Designing a nanobody against a tail fiber assembly protein

The target is a tail fiber assembly protein from Enterobacterales: KPHFVATFRAKADSEISWRQDAVDAGIATDEETSTLTQWKKYRVLLMRVDTSTAPDIEWPTPPAAQAR

The starting nanobody, numbered sequentially along its chain: QVQLQESGGGLVMTGGSLRLSCAVSGRTSSLLVVAWFRQAPGKEREFVSGMQLFVDASYSADSVKDRFTISRDKTKNTVYLQMNSLKPEDTAVYYCAAIERVESYRMGHPSSYSYWGQGTQVTVSS

The structures and every gain or loss in binding described here come from computation, and none has been checked by experiment.

What happens when the nanobody receives Y59F, Y105V and R106Q? Y59 in CDR2 rests on target F4. In CDR3, Y105 lies against target W59 and pairs with its backbone, while R106 forms salt bridges with target D56 and E58. The variant is predicted to bind far more weakly, so the start remains the working design. No reliable complex emerges to show which change is responsible.

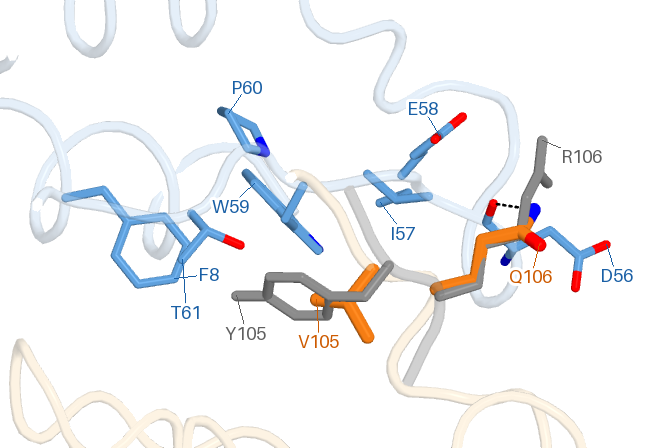
R106Q and Y105V near target D56, E58 and W59, with old side chains gray, new ones orange and target residues blue. Throughout, dashed lines are the polar contacts of just the one model drawn; the discussion ignores those that don't recur across predictions.

How do Y59L, S104T and R106T fare? Y59 touches target F4, S104 hydrogen-bonds to target E58, and R106 pairs with target D56 and E58. This step is expected to reduce affinity and is dropped. L59 and T104 keep their partners, and T104 adds target W59. T106 reaches target D56 and the I57 backbone but cannot form salt bridges, a plausible cost. Binder F54 also leaves target K11 and W39.

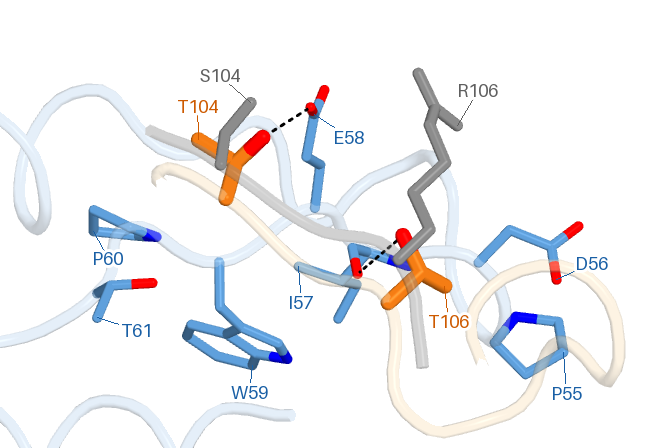
R106T and S104T beside target D56, I57, E58 and W59.

What comes of exchanging aromatic rings through F54Y, Y59W and Y105F? F54 in CDR2 sits among target F8, K11, W39, Y42, P62 and Q66, while Y59 meets target F4 and Y105 meets target W59. The result is expected to be a weaker binder and is set aside. W59 and F105 on the binder preserve the old contacts, but Y54 touches only target P62 and A64. Its hydroxyl may suit the largely nonpolar pocket poorly.

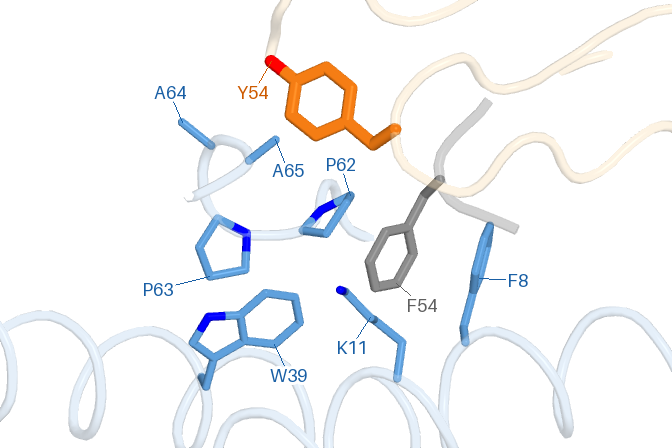
F54Y with target F8, K11, W39, P62 and A64.

What about V55Y, A57I and S104K? V55 contacts target T7, F8 and K11, A57 touches target F4, and S104 hydrogen-bonds to target E58. The combination comes out behind in the prediction and is discarded. Binder I57 extends to target T7 and F8, but Y55 trades target T7 for P62, K104 loses the hydrogen bond, and binder Q52 leaves target F8. Crowding by the tyrosine or the missing bond could be responsible.

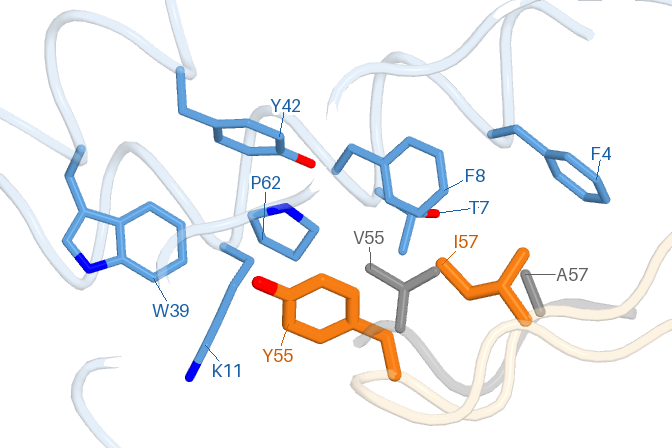
V55Y and A57I against target F4, T7, F8 and K11.

How does CDR3 respond to Y105N, R106N and H109Y? Y105 lies on target W59, R106 pairs with target D56 and E58, and H109 hydrogen-bonds to that same D56. The step is predicted to impair binding severely and is not kept. The nanobody can no longer be placed with confidence. As in the first step, removing both the ring at 105 and the charge at 106 may undermine the loop's hold.

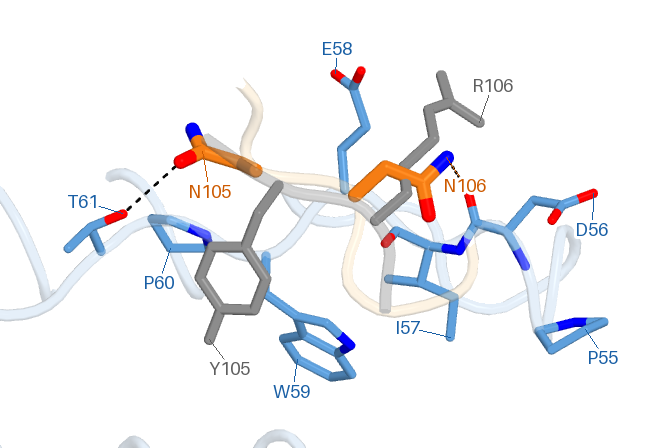
Y105N and R106N near target D56, E58 and W59.

What follows from S29K, L32N and Q52R? In CDR1, S29 has no lasting contact and L32 rests on target T61 and P62, while Q52 in CDR2 touches target F8. This variant is expected to be a much weaker binder, and the start is retained. Its bound arrangement is uncertain, though polar or charged groups may be costly beside the target's proline and phenylalanine.

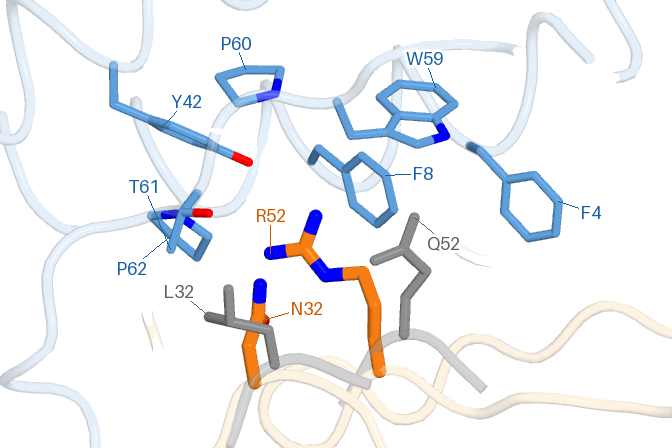
Q52R and L32N with target F8, T61 and P62.

What does A57L do alone? The small CDR2 alanine touches only target F4. The variant is predicted to bind more tightly and becomes the working design. L57 reaches target T7 as well as F4, so it probably covers the helix surface more fully. Elsewhere, binder R101 gains a hydrogen bond to the backbone of target P63, and binder V55 loses target K11.

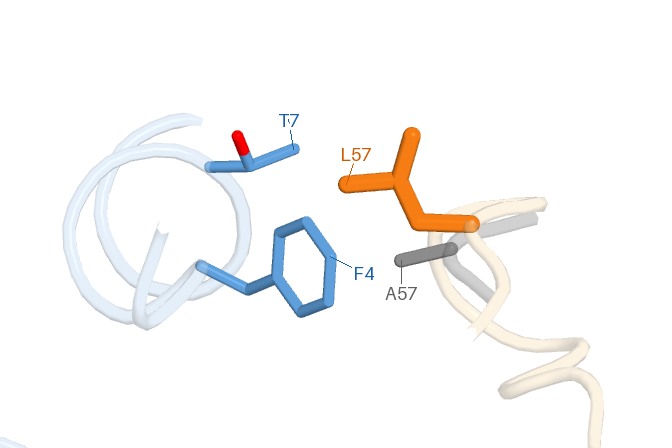
A57L beside target F4 and T7.

What is the effect of G108I? This CDR3 glycine makes no persistent contact. Predicted affinity stays about the same, and the change is not adopted. I108 settles against target P55 and D56, but binder F54 loses contacts with target F8, K11 and Y42, so gains and losses may cancel.

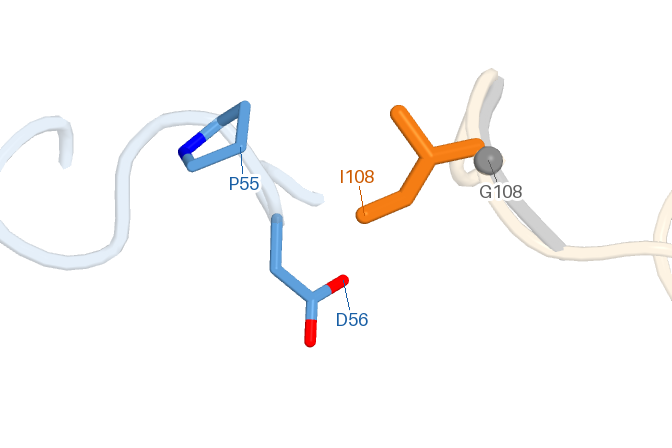
G108I beside target P55 and D56.

Where do S58L, E103T and S104Y lead? S58 only grazes target F4, E103 bonds through its backbone to target T61, and S104 hydrogen-bonds to target E58. The step is expected to reduce affinity sharply and is rejected. L58 and T103 behave like their predecessors. Y104 spreads over target E58, W59 and P60 without the hydrogen bond, and binder F54 loses contacts. Bulk at 104 is a suspect, but the contacts do not explain so large a drop.

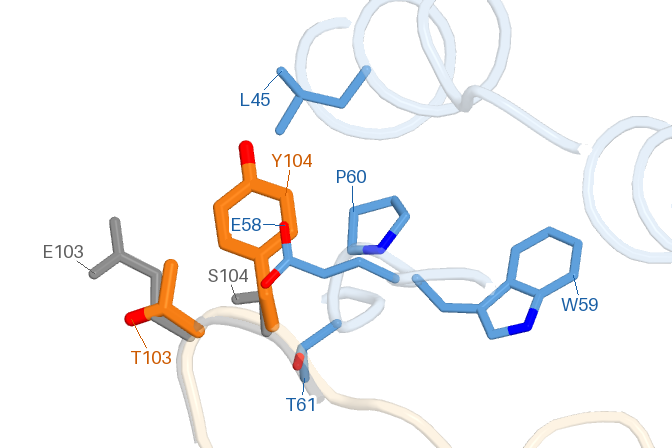
S104Y and E103T along target E58, W59, P60 and T61.

How does S30G affect the design? This CDR1 serine has no regular partner on the target. The prediction is essentially unchanged, and serine stays. Glycine finds no partner either, suggesting that the position contributes little to the interface.

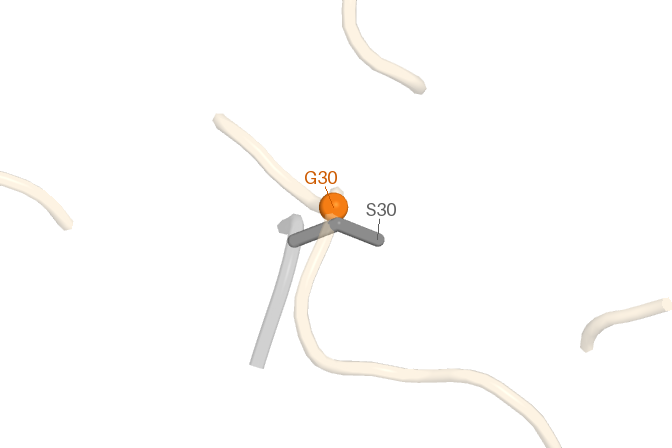
S30G, with no target residue near enough to draw.

What do V55L, Y59W and R106N bring? In the working design, V55 touches target T7 and F8, Y59 touches target K1 and P55, and R106 pairs with target D56 and E58. Together the changes are predicted to impair binding, so they are dropped. L55 trades target T7 for K11, and the new tryptophan adds target F4. N106 merely rests on target D56, again pointing to lost salt bridges, although binder F54 and R101 also lose contacts.

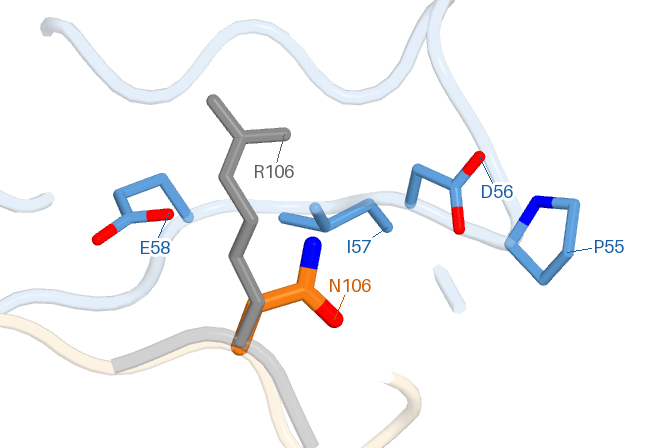
R106N near target D56 and E58.

What happens with L32I, Q52F and S104T? L32 lies on target T61 and P62, Q52 touches target F8, and S104 hydrogen-bonds to target E58. This set comes out ahead in the prediction and joins A57L in the working design. I32 keeps the same partners, F52 spans target F8 and W59, and T104 retains the bond while also touching target W59. Binder Y105 extends to target P60 and T61. Fuller packing around the target's aromatic rings is a likely reason, though no single change can be credited.

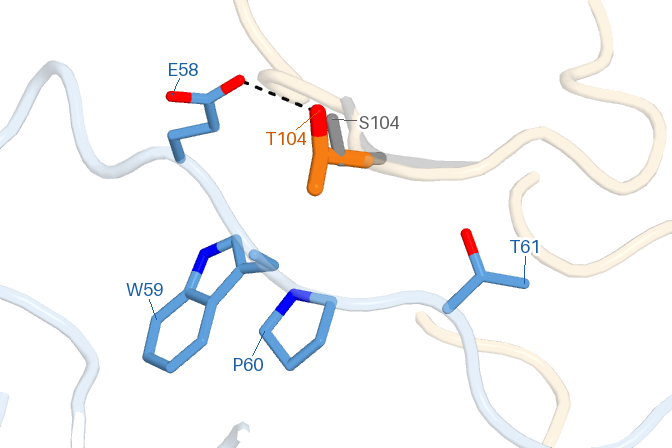
S104T with target E58, W59, P60 and T61.

And V102T? V102 in CDR3 hydrogen-bonds to target T61 through its backbone. The variant is predicted to bind about as tightly, so valine remains. T102 makes the same bond, as is reasonable for a contact that does not use the side chain.

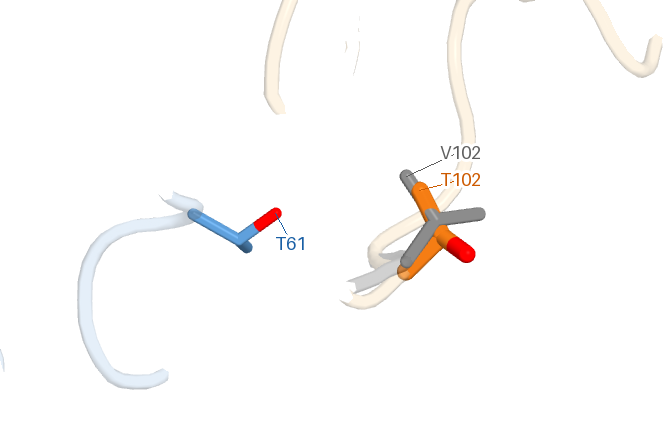
V102T beside target T61.

What results from removing a side chain with T104G? T104 hydrogen-bonds to target E58 and lies against both it and W59. The two designs come out about level in the prediction, and threonine is retained. G104 only brushes the target, and binder E103 loses its backbone pairing with target T61. The contacts do not explain this tolerance, which cautions against blaming earlier setbacks on the hydrogen bond at 104 alone.

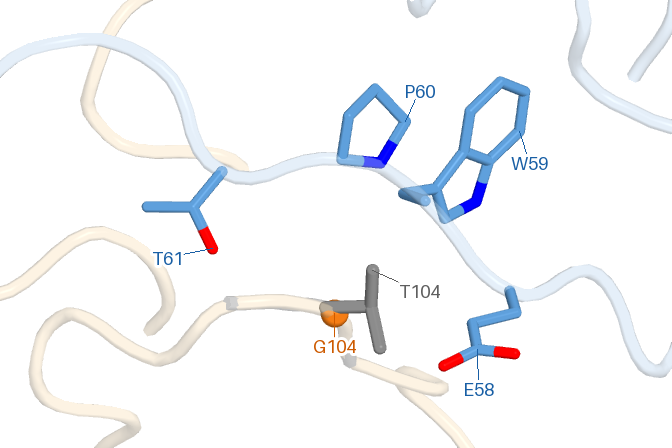
T104G near target E58, W59 and T61.

How do I32L, F54I and H109R compare with the working design? I32 touches target T61 and P62, F54 sits against target F8, Y42 and P62, and H109 hydrogen-bonds to target D56. Little change in affinity is expected, and the set is not carried forward. L32 keeps the same partners, I54 contacts target F8, K11, W39 and P62, and R109 forms a salt bridge with target D56. The pocket around binder position 54 seems to accept a nonpolar side chain without a ring, though opposing effects could be hidden.

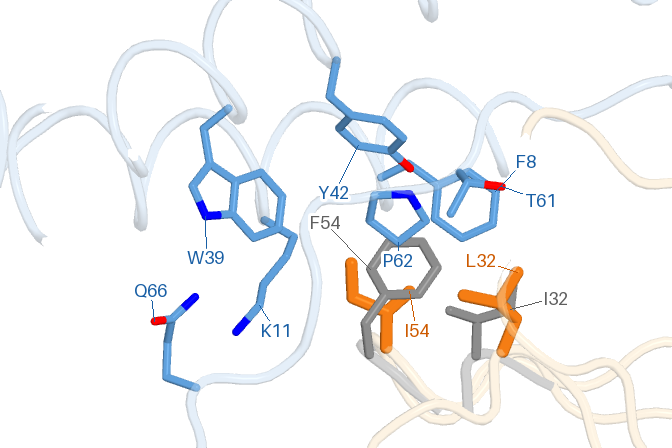
F54I and I32L among target F8, K11, W39, T61 and P62.

What do V102T, G108I and H109R do together? V102 bonds through its backbone to target T61, G108 has no stable contact, and H109 hydrogen-bonds to target D56. The step is expected to enhance affinity, and all three changes enter the working design. T102 keeps the backbone bond, I108 covers target P55 and D56, and R109 makes a salt bridge with that aspartate. Each change appeared earlier without a predicted gain. Here the added packing and charge pairing may reinforce each other, with no contacts lost elsewhere.

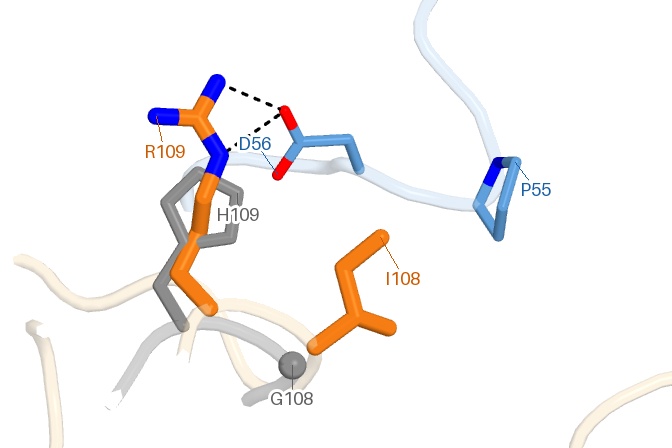
H109R and G108I beside target P55 and D56.

What is the outcome of F52V, R106L and I108G? F52 spans target F8 and W59, R106 pairs with target D56 and E58, and I108 rests on target P55 and D56. The variant is predicted to bind more weakly and is discarded. V52 reaches only target F8, L106 lies along target D56 to E58 without salt bridges, and G108 makes no lasting contact. Lost packing and lost charge may both contribute.

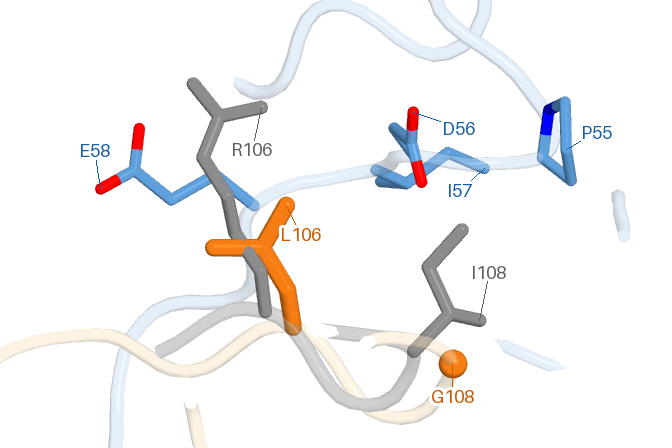
R106L and I108G with target P55, D56, I57 and E58.

The best design overall carries L32I, Q52F, A57L, V102T, S104T, G108I and H109R, and is expected to be a much stronger binder than the start: QVQLQESGGGLVMTGGSLRLSCAVSGRTSSLIVVAWFRQAPGKEREFVSGMFLFVDLSYSADSVKDRFTISRDKTKNTVYLQMNSLKPEDTAVYYCAAIERTETYRMIRPSSYSYWGQGTQVTVSS

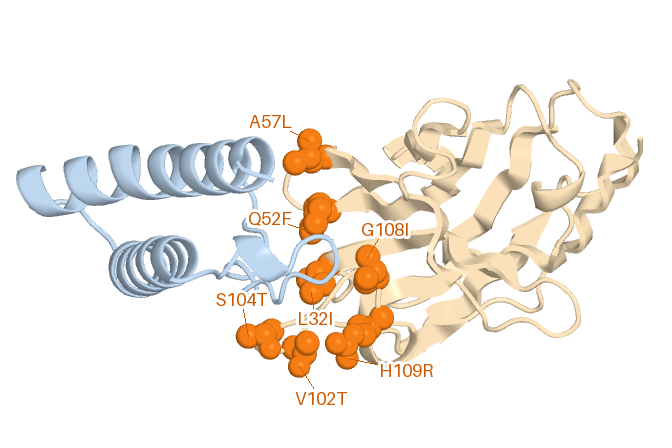
The final complex, with the target pale blue, the binder pale orange and side chains that differ from the start as orange spheres.

What does this target want from a binder? The predictions favor a largely nonpolar CDR2 against the target helix bearing F4, T7, F8 and K11. Leucine at binder position 57 has the clearest support, since it was tested alone. Phenylalanine at 52, phenylalanine or perhaps isoleucine at 54, valine at 55 and tyrosine at 59 complete that surface, while isoleucine or leucine at 32 in CDR1 meets target T61.

Along target P55 to T61, the predictions favor a CDR3 that pairs backbone to backbone through positions 103 and 105, with a small residue at 104 and an aromatic ring at 105. They also favor arginine at 106 facing the acidic target D56 and E58, and isoleucine at 108 together with arginine at 109. Every step that replaces binder R106 is predicted to impair binding, although each includes other changes. With the same caveat, the predictions argue against bulky residues at 104, tyrosine at 54 or 55, loss of the ring at 105, and asparagine at 32 combined with arginine at 52.